The target is a PIN domain-containing protein from Pseudomonadota, and the sequence used here may be just one domain of it.

Target sequence: MIPAPQKIVLDTNVCLDLFVFRDPRWAALLAALESGAVQAITREDCRMEYLVVLHYPHLPLDEASRAVSAARFDALITLVAPPVSGIRLPVCTDKDDQKFLELARDASADILITKDKALLKLARKTAKAGLFKIMVPEAWLPAG

The starting binder is a 75-residue minibinder with three helices: QELSEEELFHIRLLRRYLRKMTLEDLVYILEFAIEFFEENGGHSEESKKMFIEFIEIVEEVEEEVKKEEEEEEEQ

Predicted complex (target, then binder):
Amino acid sequence: MIPAPQKIVLDTNVCLDLFVFRDPRWAALLAALESGAVQAITREDCRMEYLVVLHYPHLPLDEASRAVSAARFDALITLVAPPVSGIRLPVCTDKDDQKFLELARDASADILITKDKALLKLARKTAKAGLFKIMVPEAWLPAG
Amino acid sequence: QELSEEELFHIRLLRRYLRKMTLEDLVYILEFAIEFFEENGGHSEESKKMFIEFIEIVEEVEEEVKKEEEEEEEQ
């Protein structure tokens, strides 16, 4: 029996780092996504946030690179519509980020990867509730 | 120069995104923008304007984050 890959949720900032800025610090995470070693998931509202952000006119993207960045998201992150769980979540002080917690709970994700301090402050609560881990991208990178 | 309602909305969302980044991240993003400009946009006035505006937004966010940290230290 082959074990299922680790299931992860990426917030919008991490997606931009991976697919727009191509930050070399996260190359191992990107490689894991490309190989299928981890399974990244999204929900339609989270996906739409990424797509809206790509259209900020000041980002260093042109029309072609924007299209590539959108296509990479859709190629590497699986869109899901999980049923809503009744398990209580901690409340994020940034209301626009609550959807990432909902997705991670409802899709039974193992990890939410984020740079957002408001989400990271909730890491102990989600772990104690047995839901998922919350961590920065650097913490995910494999040893060695 | 007047910005359209759509442009103001996009700038507000870009600032929200950038405020969630670390100072180290903002440095990397500035370096990425410089390389992108040099490779893709160094010859047009529109490209220069967009580059300068992006740099200004990132620098404003950096100053806001630093000022907030200083205010917290005073408490």

The site on the target combines a nonpolar surface around F21, V53, Y56 and P60 with a polar region that includes N13, D17, D94, D97 and D116. All structures and outcomes here are model predictions, so experiments might show something different.

Problem: The first trial makes E7D and M21R in the starting binder. What happens?

Solution: The design is predicted to bind better and becomes the running best. Binder M21, in a loop, only rested against target N13. Arginine hydrogen-bonds to that residue's side chain and backbone, touches target F21 and forms a salt bridge with target D17, despite the nearby positive charge of target K115. Position 7 makes no lasting contact either way, so arginine is the likelier cause, though it is not tested alone.

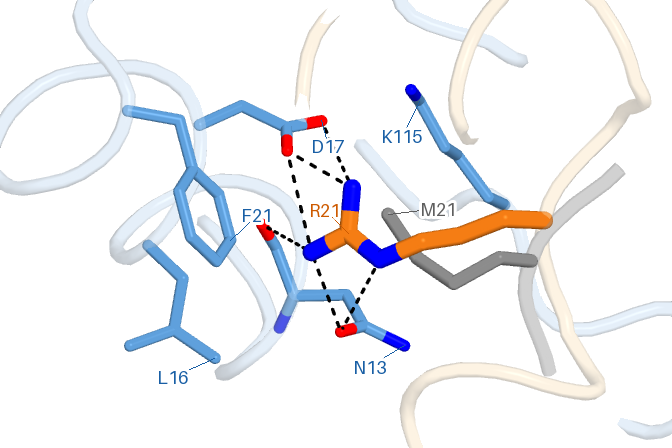
M21R is shown by target N13, D17, F21 and K115, with the old side chain gray, the new one orange and target residues blue. Only one of the repeated predictions is pictured each time, with dashes for its possible hydrogen bonds; the text counts only contacts that most of the models share.

Problem: How does the running best respond to D7E with F36H?

Solution: It is less likely to bind, by the model, and both mutations are dropped. Binder F36, in helix 2, lies against target P60, L61 and D62, while the more polar histidine finds no stable partner. Position 7 still has no steady contact, which points to the lost packing.

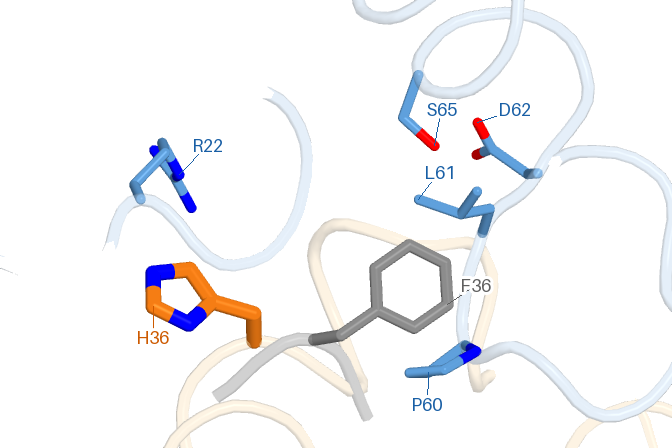
F36H is shown beside target P60, L61 and D62.

Problem: What comes of pairing L14W with F36L?

Solution: The pair is inferior by the score and is not kept. In helix 1, binder L14 touched only target Y56, and tryptophan adds target L16, F21, V53 and L59. Leucine at 36 reaches target F21 and P60 but gives up L61 and D62, while binder F32 slips off target P60. A wider footprint at one position does not guarantee a better design.

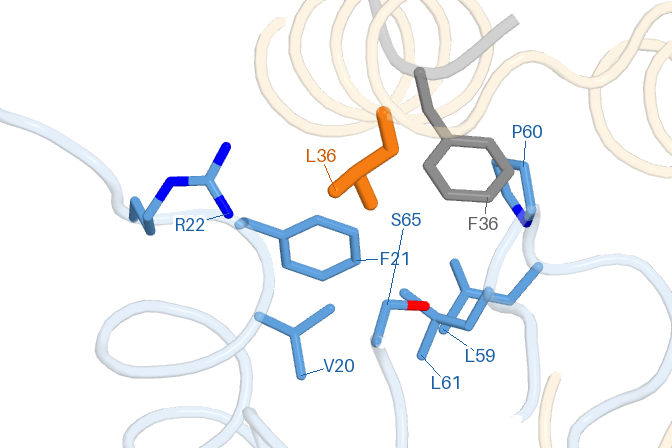
F36L is shown near target F21, P60 and L61.

Problem: And F36L by itself?

Solution: Predicted binding is worse, so F36 stays. Leucine retains only target P60, which binder F32 again loses. The broad phenylalanine ring seems to cover this patch better than a branched side chain.

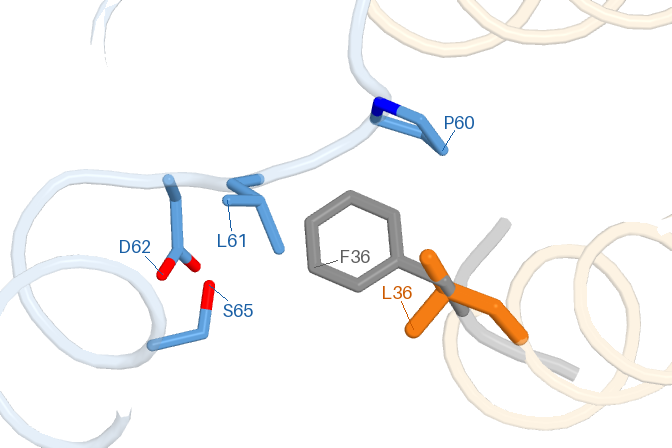
F36L is shown with target P60, L61 and D62.

Problem: What do F32D and F54A do together?

Solution: The design is far less likely to bind, by the model, and is discarded. Binder F32 covered target F21 and P60, and binder F54, in helix 3, covered target H58, L59 and P60. The variant has no reliable placement on the target. Swapping these rings for a charge and a methyl group plausibly breaks up a hydrophobic cluster, though their shares cannot be separated.

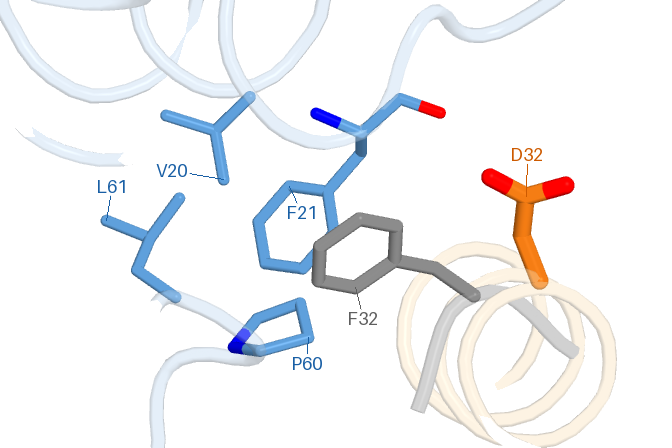
F32D is shown near target V20, F21 and P60.

Problem: How does D7Y fare alongside Y28Q?

Solution: This variant is predicted to bind worse, and the running best stands. Tyrosine gives position 7 packing and a hydrogen bond with target H58. However, binder Y28 rested on target D23 and P24, which glutamine only grazes. Losing that ring may outweigh the new bond.

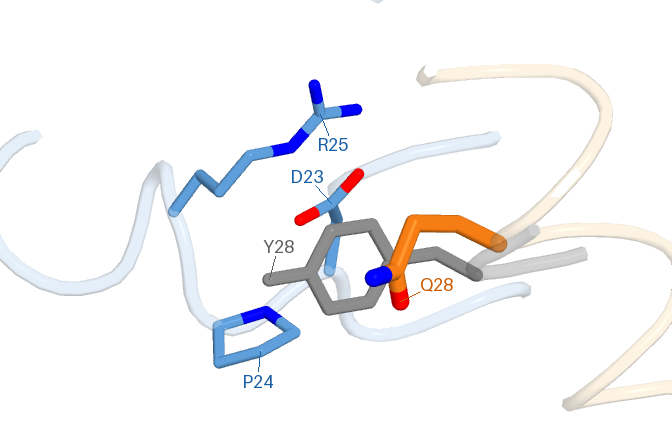
Y28Q is shown by target D23, P24 and R25.

Problem: What follows from K20L with D25E?

Solution: By the score, the result is far inferior, and neither mutation is kept. Binder K20 formed salt bridges with target D94, D97 and D116, and binder D25 with target R25 and K115. The model cannot place the variant with confidence. Glutamate preserves its position's charge while leucine cannot pair with acids, so K20L is the stronger suspect.

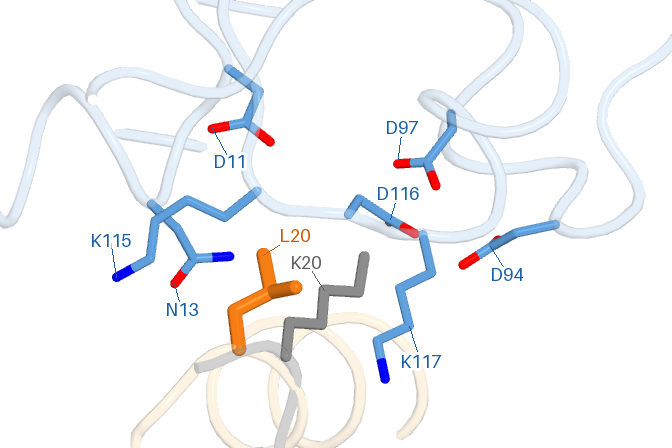
K20L is shown among target D94, D97 and D116.

Problem: What is the effect of L13I and F54Y?

Solution: The model rates binding as less likely, so both are set aside. Binder residue 13 still touches target Y56, and residue 54 still covers target H58, L59 and P60. Binder E53 loses its packing against target H58, but the contacts offer no clear explanation.

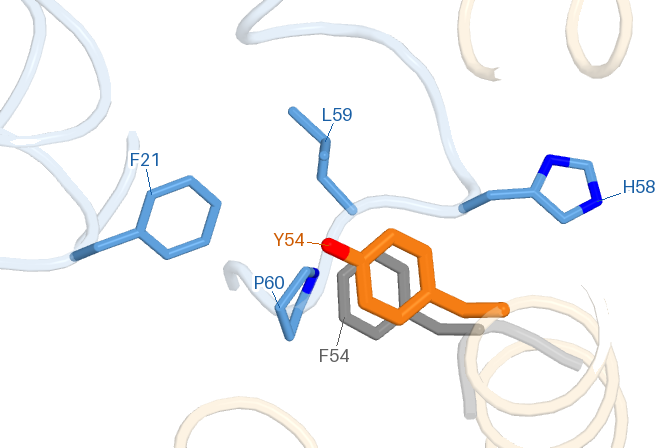
F54Y is shown with target H58, L59 and P60.

Problem: What happens with Y17W?

Solution: It is predicted to bind worse and is dropped. Binder Y17, in helix 1, sits among target T12, N13, E49, V53 and Y56, with a hydrogen bond to E49 and another from its backbone to N13. Tryptophan loses the E49 bond and the Y56 contact. Those losses need not be the cause, since the larger ring may simply fit poorly.

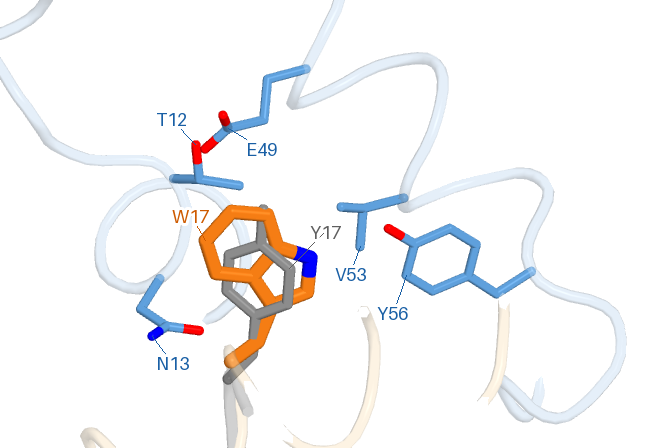
Y17W is shown among target T12, N13, E49, V53 and Y56.

Problem: What about Y17T combined with F54H?

Solution: This design is far inferior by the score and is not carried forward. No trustworthy complex emerges, so the new contacts are unknown. Threonine may be too short to span target T12, N13 and V53, and histidine too polar for target L59 and P60. Either or both could be responsible.

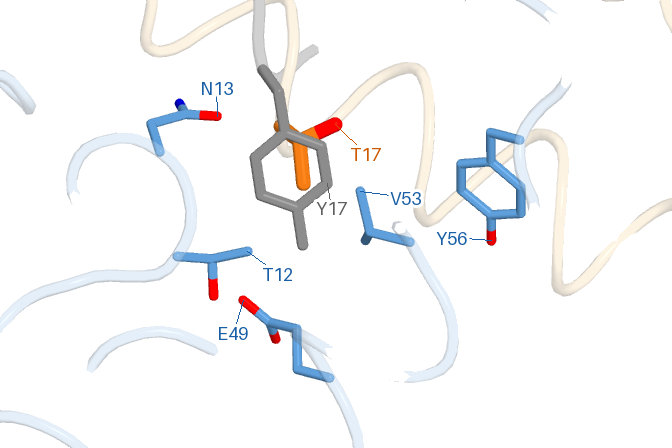
Y17T is shown near target N13, E49 and V53.

Problem: How do I29Y and M50Y turn out?

Solution: Binding is far less likely, by the model, and the running best is unchanged. Binder I29 lay against target F21, and binder M50 against target P57 and H58. With tyrosines there, the binder's position is uncertain. Crowding is one possibility, but there are no dependable contacts to confirm it.

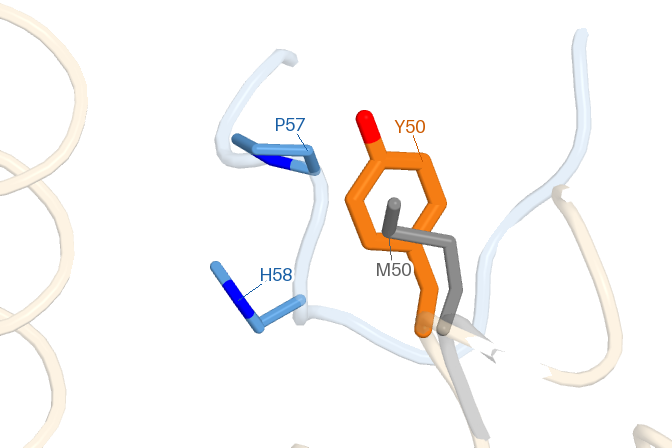
M50Y is shown beside target P57 and H58.

Problem: What does Y17L do?

Solution: The design is predicted to bind far better and becomes the running best. Leucine keeps the packing on target T12, N13 and V53 and the backbone bond to N13, while giving up target E49 and Y56. Nearby, binder F9 and H10 gain target V52, binder I11 moves from target H58 to Y56, and binder L13 leaves that tyrosine. Tryptophan also lost the E49 bond, so the difference is probably fit: a medium-sized nonpolar side chain may let helix 1 settle more snugly.

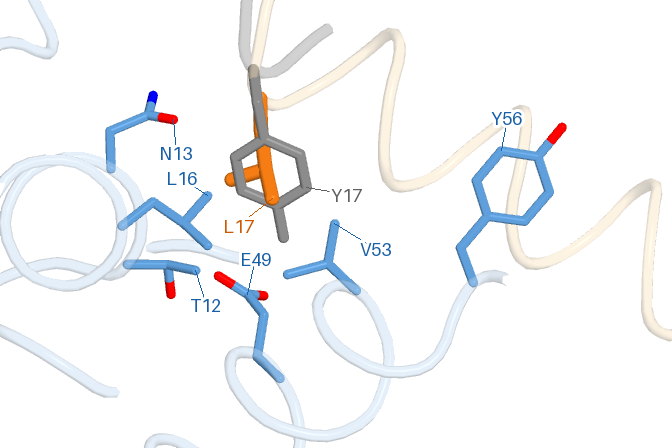
Y17L is shown among target T12, N13 and V53.

Problem: How does this running best take R21L?

Solution: Predicted binding is far worse, so arginine stays. Leucine hardly reaches target N13, and both the hydrogen bonds there and the salt bridge to target D17 disappear. The binder shifts, pulling its F9 and H10 off target V52. This lone mutation supports reading R21 as a polar anchor.

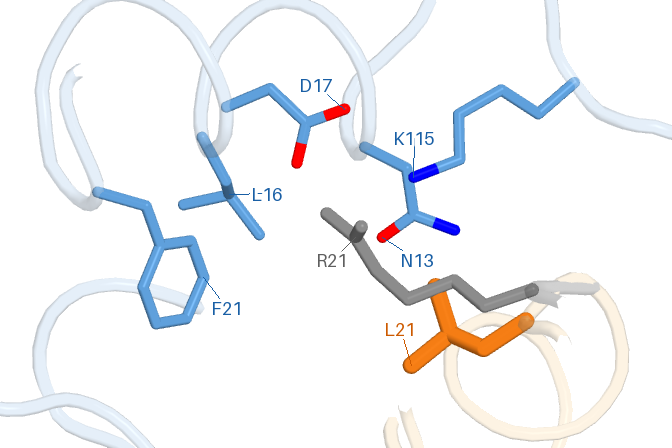
R21L is shown by target N13, D17 and K115.

Problem: What difference does V27Q make?

Solution: The design is about level by the score, and V27 is retained. Neither side chain at this helix 2 position has a lasting contact with the target, which fits the indifferent result.

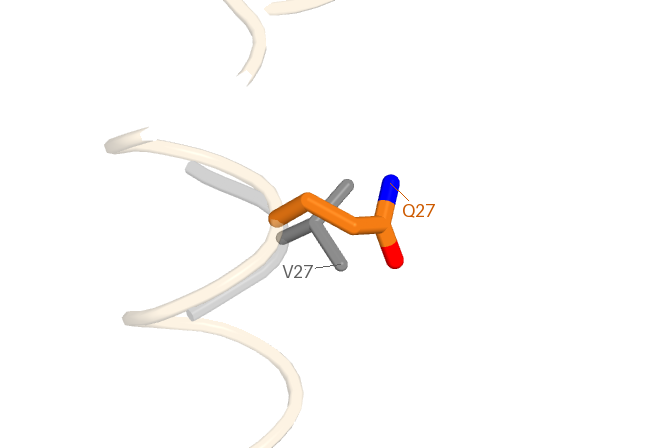
V27Q is shown, with no target residue close enough to be drawn.

Problem: What happens when R21L comes with E53S?

Solution: The variant is far less likely to bind, by the model, and is discarded. Position 21 again loses its bonds to target N13 and D17. Binder E53 packed against and hydrogen-bonded to target H58, which serine only brushes. Since R21L alone causes a large drop, the cost of E53S is unclear.

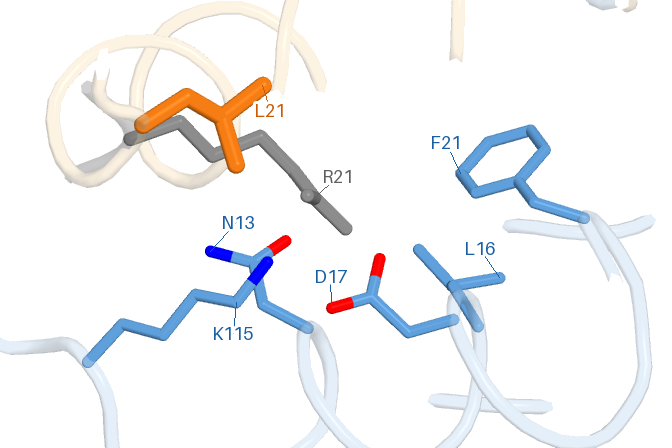
R21L is shown near target N13, D17 and F21.

Problem: What results from H10Q with M50H?

Solution: The pair is superior by the score and is carried forward. Binder H10 rested on target V52 and Y56, whereas glutamine keeps Y56 and hydrogen-bonds to the backbone of target V52 and H55. Histidine at 50 preserves methionine's packing on target P57 and H58, and adds hydrogen bonds to the backbone of P57 and to H58. Both seem to supply partners for polar groups on the target, and neither can take sole credit.

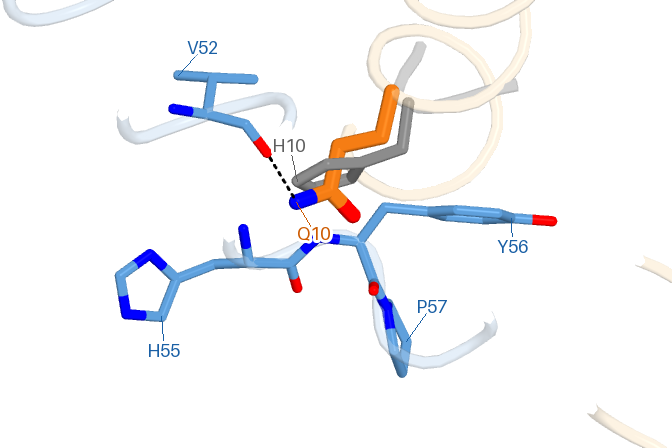
H10Q is shown beside target V52, H55 and Y56.

The best design overall carries E7D, H10Q, Y17L, M21R and M50H. It is predicted to bind far better than the start, with a confidently modelled interface.

Final sequence: QELSEEDLFQIRLLRRLLRKRTLEDLVYILEFAIEFFEENGGHSEESKKHFIEFIEIVEEVEEEVKKEEEEEEEQ

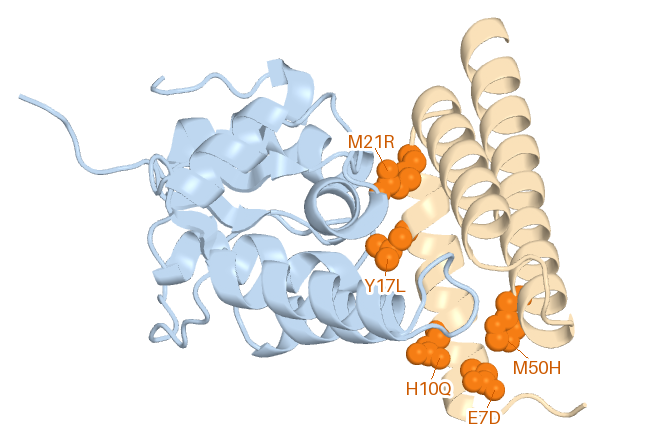
The whole final complex is shown with the target pale blue, the binder pale orange and the side chains that differ from the start as orange spheres.

For this target, the predictions favor arginine at binder position 21, bonded to target N13 and D17, leucine at 17 against target T12, N13 and V53, and phenylalanine at 36 over target P60 and L61. Single mutations support each of these choices.

Paired mutations suggest, less firmly, keeping binder F32 and F54 around target P60, binder Y28 on target P24, and binder K20 among target D94, D97 and D116. They also favor glutamine at 10 together with histidine at 50, which hydrogen-bond to the target backbone.

The changes to avoid, by these predictions, are a nonpolar residue at binder position 21, a bulky ring at 17, and smaller or more polar replacements for the phenylalanines. Position 27 appears to offer little, and extra contacts seem to help only when the rest of the interface still fits.